Substitutions in a minibinder against methionine--tRNA ligase

The binder covered a surface of methionine--tRNA ligase where hydrophobic side chains on short strands are bordered by lysine-rich loops. Every structure and outcome described here was computed rather than measured.

Target sequence: MANKEIIEISEFAKLDLRIGKIENAERIKGSKKLIKLDVDVGNEMRQMVAGIAEDYNPEDLIGELIPVLTNLKPVKLMGVESQGMILAVEVNGKPILLHPDREAPAGSRIR

Starting binder, 92 residues: GYNMSRWEAITILVMFLEEVIGPEKASMAGGKLYDDLPPSEVVILGNIAADPKSKERKELRKIVEKAAEEAKNDEEAVEKVVEAVIKFVKKQ

Predicted structure:
């Protein structure tokens, strides 16, 4: 397995990583794997698409705190715009969500 | 190529497809490919789409262009592109 290139701290500093709170979640019509999330990132709501539908029920996601990268160029999947990306563990092609080990306000910065 | 996640890969693939067939068809084709392909094949496609110098990227562009051109409407174009891309990645 090839390692990624070593980067400068200034490249990491470009990432706007925050804790987001999932305020709404729903399956995307016509997709087996995609969920549309409404995520509170502290100063605004962001719509995000995540490939977690086979592993998570939308109802169970509401209220969950997750790490998000907020400053990505938007992309559309199945006609739904994603304004950022959630961060998750991937094991054998399956996503596993991450949560802070205790409460943190939506919008808290990740360093 | 990079050791990228499936999510990174599909995002890159969709951006590549947007250049070839426009954002609406690319969005739909990307979603179907994400649904229909195993993770390893999504990653292969993402790596190919990410490499502007590869022969595989040039080949992929041509099959997508041809598939979309043969279609009579957008829905058919999405279907043909998805089928062509799946056939392409199975050969890699």
């Amino acid at each position: 397995m090839a390692n990624k290139e070593i980067i400068e701290i200034s490249e990491f500093a470009k990432l706007d990583l925050r804790i987001g709170k999932i305020e709404n979640a729903e399956r995307i019509k016509g997709s087996k794997k995609l969920i549309k999330l409404d995520v509170d990132v502290g100063n605004e709501m962001r719509q995000m698409v995540a490939g977690i539908a086979e592993d998570y029920n939308p109802e169970d996601l509401i209220g969950e705190l997750i790490p998000v990268l907020t400053n990505l160029k938007p992309v559309k999947l199945m006609g739904v715009e994603s304004q950022g990306m959630i961060l998750a563990v991937e094991v054998n092609g399956k996503p596993i969500l991450l949560h802070p080990d205790r409460e943190a306000p939506a919008g808290s910065r990740i360093r | 190529g990079y050791n990228m996640s499936r999510w990174e890969a599909i995002t890159i693939l969709v951006m590549f497809l947007e250049e070839v067939i426009g954002p609406e068809k690319a969005s739909m084709a990307g979603g179907k490919l994400y649904d229909d392909l195993p993770p390893s094949e999504v990653v292969i496609l993402g790596n190919i789409a990410a490499d502007p110098k590869s022969k595989e990227r040039k080949e992929l562009r041509k099959i997508v262009e041809k598939a979309a051109e043969e279609a009579k409407n957008d829905e058919e174009a999405v279907e043909k592109v998805v089928e062509a891309v799946i056939k392409f990645v199975k050969k890699q």

On the binder's first helix, W7 rested among target L34, V49, A50, L77 and M85, while T11 and V14 met target V75. On its second helix, S27 hydrogen-bonded to the backbone of target M78 and G79, and Y34 and D35 engaged the target loop from S31 to L34. Each mutant was made from the best design so far, called the parent, and compared with it. All substitutions are in the binder.

1. V14L, S27E, G30A and K58E together were predicted to weaken binding. On helix 2, glutamate 27 kept the main-chain hydrogen bond to target M78 but lost serine's side-chain bond to that residue's backbone, plausibly because a carboxylate cannot donate as a hydroxyl does. Leucine 14 only grazed target V75, and binder W7 lost target L34 and A50. Positions 30 and 58 made little or no contact, before or after.

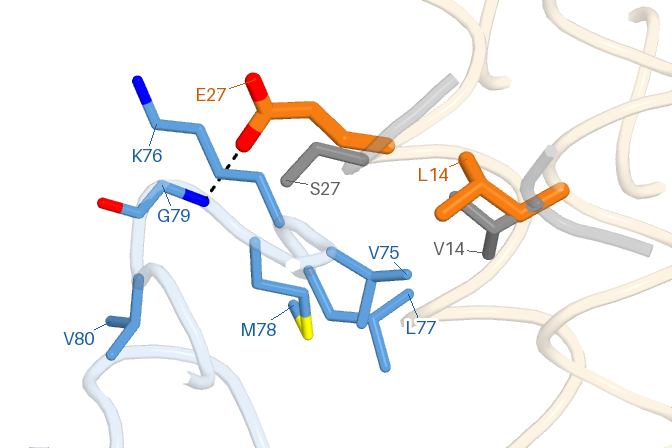
S27E and V14L beside target V75 to V80, with old side chains in gray, new ones in orange and target residues in blue. Dashes in these pictures mark polar contacts in a single prediction; the text goes by what most predictions agree on, which may be fewer bonds.

2. The mutant carrying R6K, V14M, S27T and Y34F greatly underperformed in silico. Threonine 27 and phenylalanine 34 preserved their predecessors' contacts, and methionine 14 added target L77. However, lysine 6 lost the hydrogen bond to target G93, and binder W7 and T11 lost target L34 and V75, respectively. The longer methionine may have unsettled helix 1, though these contacts hardly explain so large a drop.

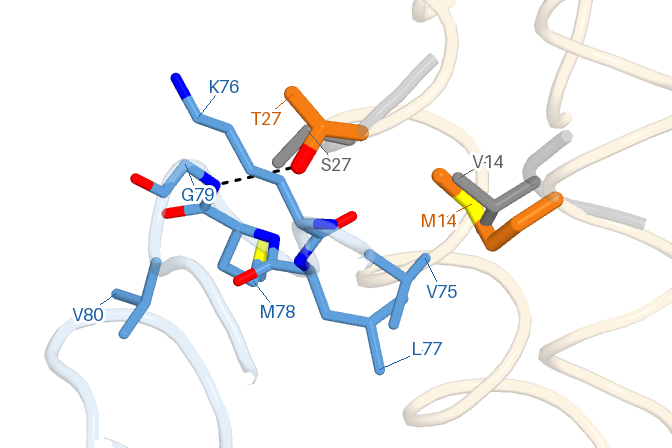
S27T and V14M with target V75, K76, L77 and M78.

3. With V14G, G30F, Y34H and L37M, the design was far less likely to bind, by the model. It could not be placed reliably on the target, leaving its contacts unknown. Glycine 14 removed the side chain that had met target V75 and may have loosened helix 1, while phenylalanine 30 may have crowded target L77.

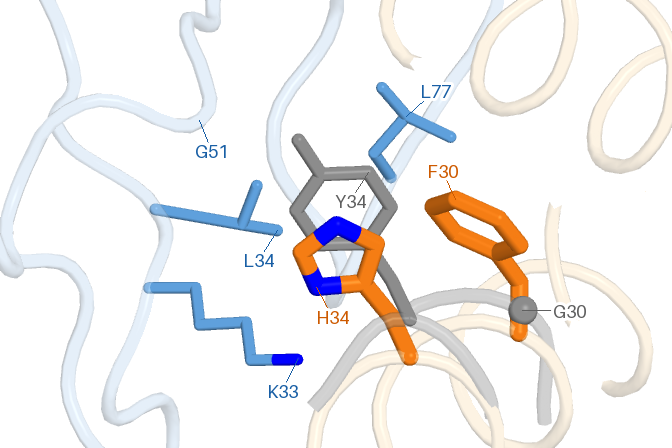
Y34H and G30F with target K33, L34, G51 and L77.

4. R6H, E18V and P39T were predicted to be harmless but no help, so the parent stayed. Histidine 6 removed a positive charge near target K33 and traded the hydrogen bond to target G93 for a main-chain bond to target E90. Threonine 39, on helix 3, still lay against target G93, and position 18 remained outside the interface.

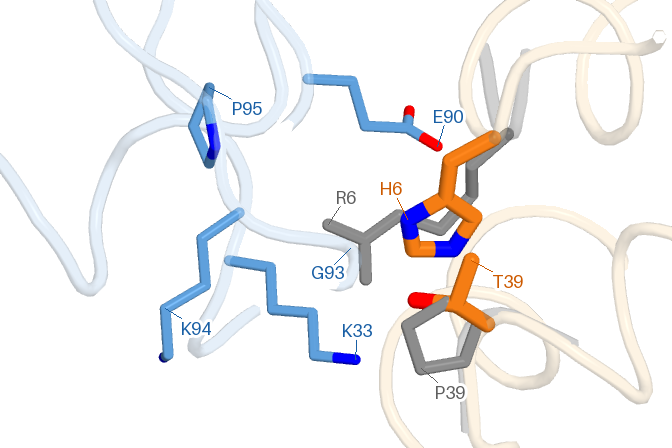
R6H and P39T with target K33, E90 and G93.

5. Combining E18D, L37W and P39I left predicted binding about the same, and the mutant was set aside. Neither aspartate 18 nor the loop tryptophan 37 found a steady partner, and isoleucine 39 left target G93 to brush E90. Binder R6 also lost its bond to target G93, suggesting that this edge of the site contributed little.

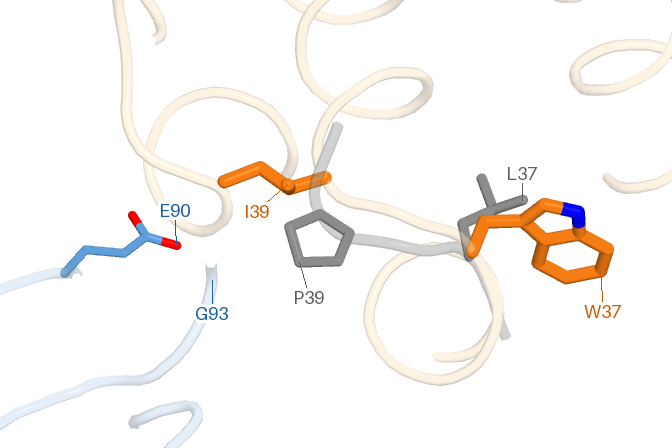
P39I and L37W with target E90 and G93.

6. G1S, Y2I, T11V and D36E were predicted to improve binding, and this mutant became the parent. Valine 11 lay against target V75 as threonine had, but with a methyl in place of a hydroxyl, a likely better match for a hydrophobic neighbor. The new N-terminal residues only skimmed target M1, and position 36 lost a faint contact with target K32. V11 is thus a plausible source of the gain, although it was not tested alone.

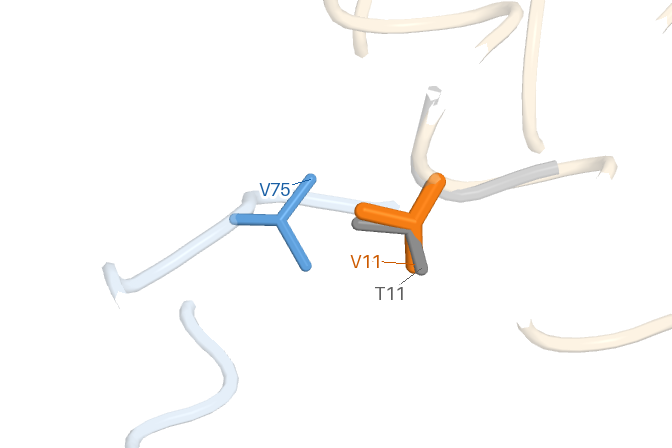
T11V beside target V75.

7. The set R6Q, V14Y and S27W was predicted to impair binding severely. Tryptophan 27 lay across target K76, M78 and G79 without any of serine's hydrogen bonds, and tyrosine 14 shifted from target V75 to L77. Binder E24 lost a salt bridge to target K76, and binder M28 lost target M78, as though the large rings had pushed helix 2 away. Glutamine 6 kept the bond to target G93.

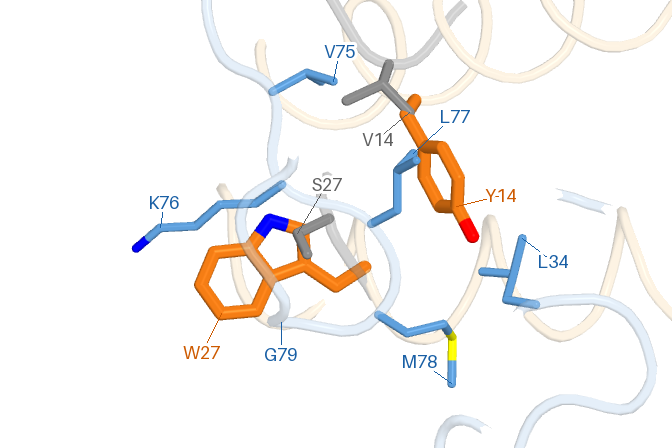
S27W and V14Y with target L34 and V75 to G79.

8. A mutant with R6K, E8D, V11I and V14N, all on helix 1, underperformed the parent in silico. The shorter aspartate 8 lost the salt bridge to target K4, lysine 6 stayed near target K33, and isoleucine 11 kept target V75. Asparagine 14 gained a hydrogen bond to the backbone of target K76, but burying its amide between target V75 and L77 may have cost more than the bond returned.

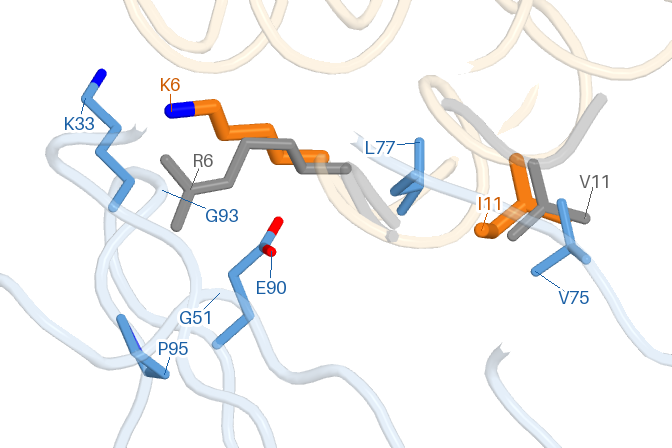
R6K and V11I with target K33, V75, L77 and E90.

9. N3T, D35E and L37F were predicted to be harmful. Loop positions 3 and 37 kept their contacts with target K4 and K33, respectively. Glutamate 35 retained aspartate's hydrogen bonds but no longer rested against target K32. Its extra methylene may fit this loop less neatly, although the contacts changed too little to be sure.

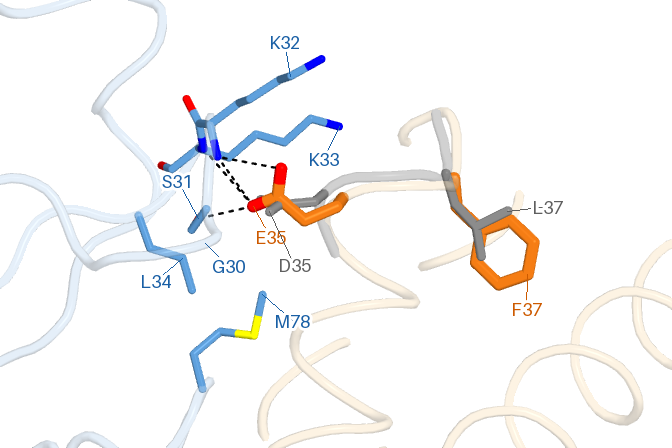
D35E and L37F with target G30 to L34.

10. The mutant with R6K, W7F and M15H outperformed the parent in silico and replaced it. Phenylalanine 7 held target V49, A50, L77 and M85, giving up only L34, while histidine 15 settled against target K73 and V75, where methionine had merely brushed K73. Lysine 6 remained close to the like charge of target K33. Binder N3 gained contact with target M1 and a main-chain bond to target K4, though binder E8 lost its salt bridge and binder Y34 its bond to target K33. Better fit along helix 1 may explain the gain, but no substitution can be credited alone.

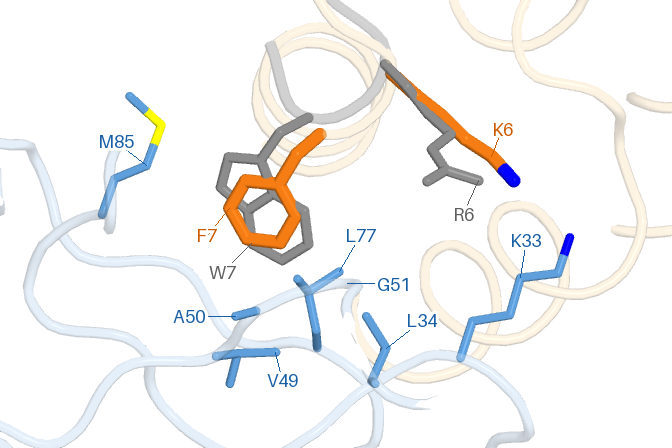
W7F and R6K with target K33, V49, A50, L77 and M85.

11. N3Q, S27V, Y34W and P39N made the design much less likely to bind, by the model. No trustworthy arrangement of the complex emerged. Valine 27 lacks the hydroxyl that had bonded to the backbone of target L77 to G79, and tryptophan 34 may have been too large for the space by target K33, L34 and G51.

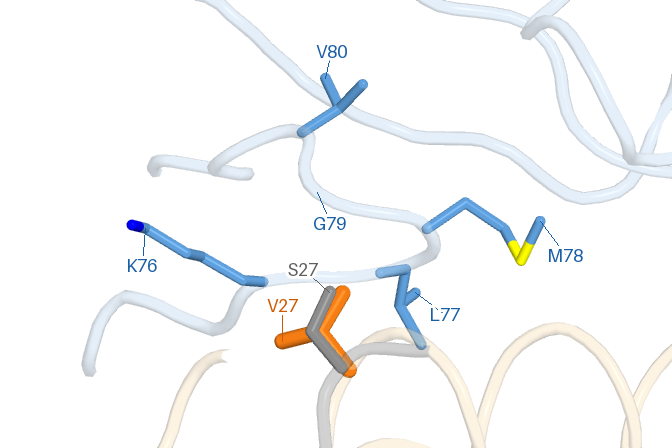
S27V, laid onto the parent's pose, with target K76 to V80.

12. Together, S5Y, V14E, D35E and L37W were predicted to weaken binding sharply. Glutamate 14 brought a charge beside hydrophobic target V75 and L77 and made only glancing contact, a likely penalty. Glutamate 35 lost the bond from its own main chain to target K33, and neither new aromatic residue found a lasting partner. Binder F7 also lost target A50.

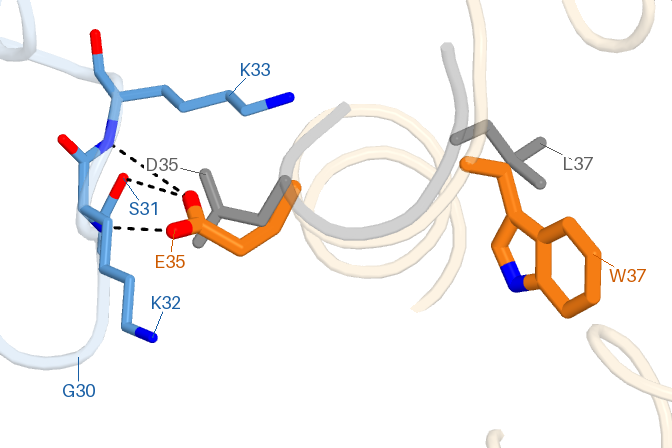
D35E and L37W with target G30 to K33.

13. The combination of S5V, F7I and G31M underperformed by a wide margin in silico, and its position on the target was uncertain. Binder G31 had sat on helix 2 just within reach of target L34, L77 and M78, so there may have been no room for methionine. Isoleucine 7 also replaced a flat ring with a branched chain that may cover the hydrophobic patch poorly.

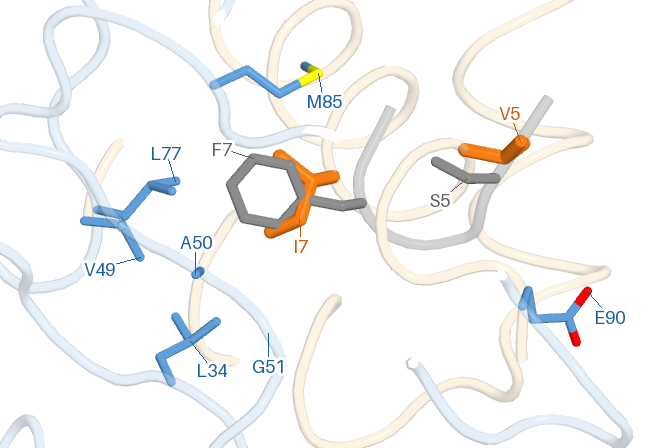
F7I and S5V with target V49, A50, L77, M85 and E90.

14. N3F, S5K, F7I and E8V were predicted to be very harmful. Isoleucine 7 kept only target M85, which valine 8 also met, and lysine 5 approached the like charge of target K4. The binder shifted, with phenylalanine 3 lying against target E90 and G93 to P95. New contacts at the rim evidently did not make up for those lost at the center.

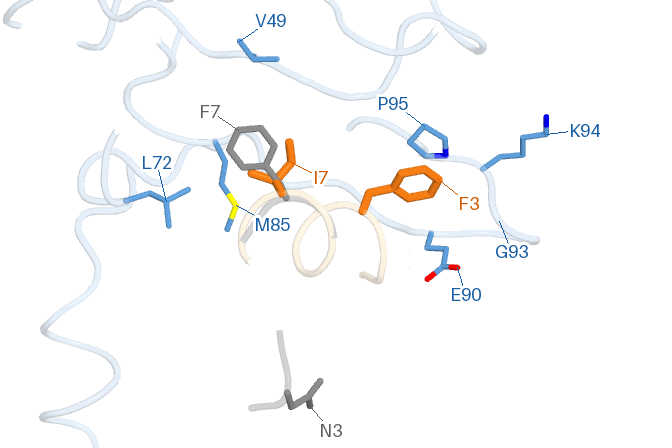
N3F and F7I, with the parent laid onto the new pose, near target V49, M85, E90 and G93 to P95.

15. Introducing N3W, S5N, S27W and L37W was predicted to impair binding greatly. As in mutant 7, tryptophan 27 covered the target around M78 without serine's hydrogen bonds, and binder E24 and M28 lost target K76 and M78, respectively. Seeing the same losses with different accompanying substitutions points toward S27W. Tryptophan 3 also gave up the bond to target K4, and positions 5 and 37 offered almost no contact.

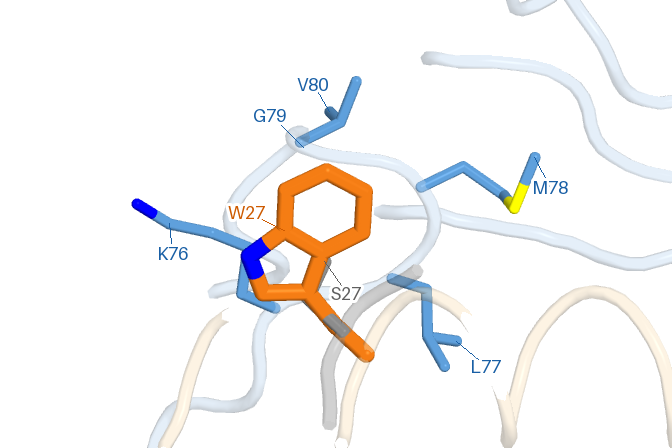
S27W with target K76 to V80.

16. I2E, M28Q and P39L were predicted to be roughly neutral and were not carried forward. Glutamine 28 lay against target M78 as methionine had, suggesting that a polar chain of similar length can serve there. Leucine 39 reached target E90 as well as G93, and glutamate 2 had no stable partner. Binder N3 and F7 lost target M1 and A50, respectively, with no clear net cost.

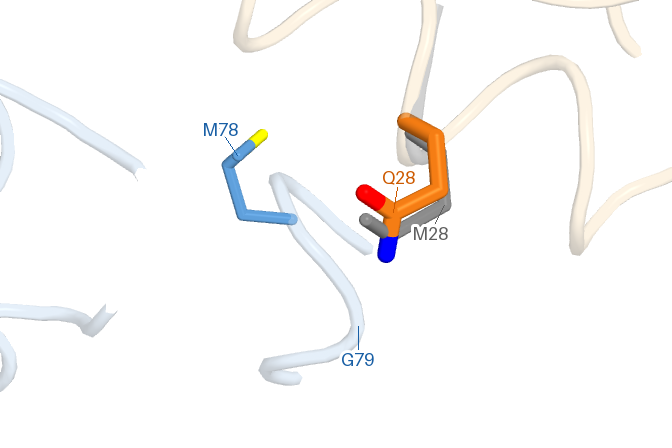
M28Q beside target M78 and G79.

17. With I2E, F7W and Y34E, the mutant was less likely to bind, by the model. Tryptophan 7 recovered its original contacts, but glutamate 34 held only target K33, losing the ring's contacts with target L34 and G51. An acid beside a lysine may look attractive, yet it probably could not replace that aromatic surface. The return to tryptophan may also have contributed, whereas I2E had already appeared in a neutral mutant.

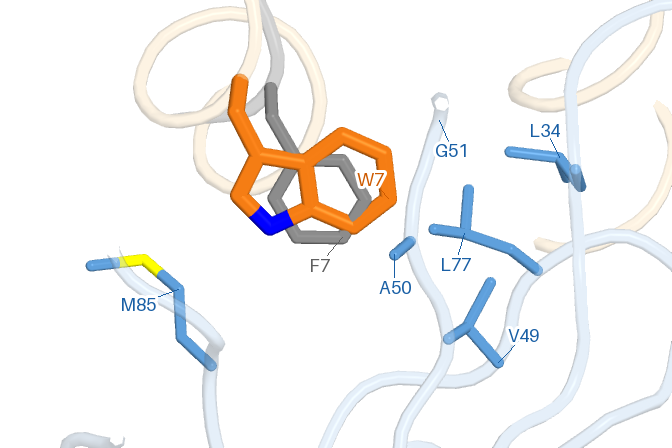
F7W with target L34, V49, A50, L77 and M85.

18. F7I, G31V and D35A were predicted to weaken binding drastically, and the complex was too uncertain for contacts to be read. Alanine 35 cannot form aspartate's side-chain hydrogen bonds to target S31, K32 and K33. Valine 31 added bulk close to the target, and isoleucine 7 again removed the ring, so any of the three could have been responsible.

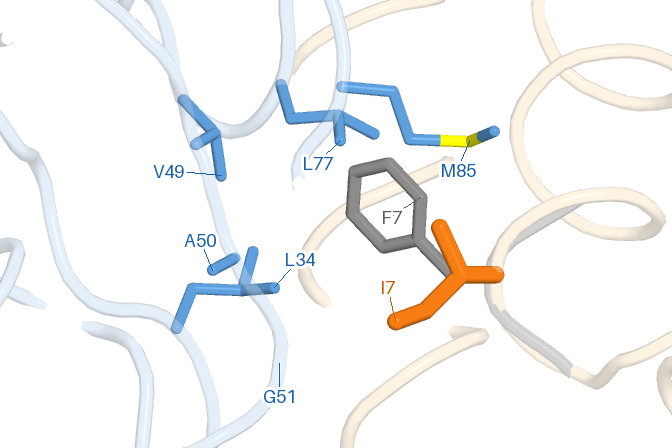
F7I, laid onto the parent's pose, with target V49, A50, L77 and M85.

The best design was mutant 10, which far outperformed the starting binder in silico and had a confidently predicted interface. It carried G1S, Y2I, R6K, W7F, T11V, M15H and D36E.

Final binder: SINMSKFEAIVILVHFLEEVIGPEKASMAGGKLYDELPPSEVVILGNIAADPKSKERKELRKIVEKAAEEAKNDEEAVEKVVEAVIKFVKKQ

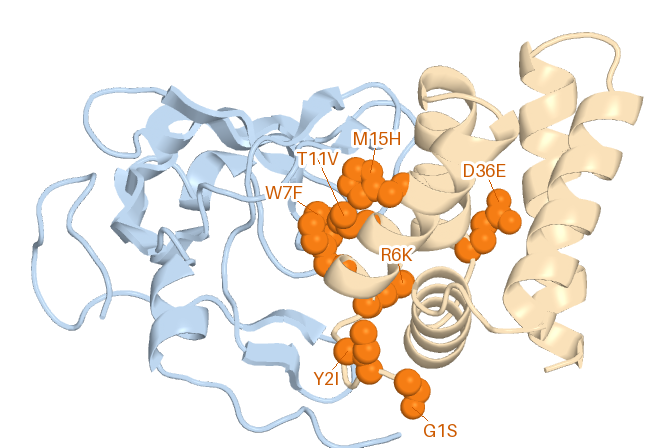
The final complex, with the target in pale blue, the binder in pale orange and side chains that differ from the start as orange spheres.

Against this target, the predictions favored a hydrophobic center flanked by hydrogen bonds to exposed backbone. On the binder's first helix, that meant an aromatic ring at position 7 over target V49, A50, L77 and M85, valines at 11 and 14 against target V75, and histidine at 15 beside target K73. The ring was phenylalanine in the best design. On the second helix, they favored serine at 27 for the backbone of target L77 to G79, glycine at 31, tyrosine at 34 against target K33, L34 and G51, and aspartate at 35 for target S31 to K33. Binder E24 added a salt bridge to target K76 but was never varied.

The predictions disfavored mutants with isoleucine at binder position 7, a larger residue at 27 or 31, or any of the replacements tried for V14, Y34 and D35. Positions 6, 18, 28 and 39 were more forgiving, and large aromatics in the binder's loops brought no evident benefit. Because substitutions always came in groups, these preferences are inferences, firmest where the same contacts were lost in different mutants.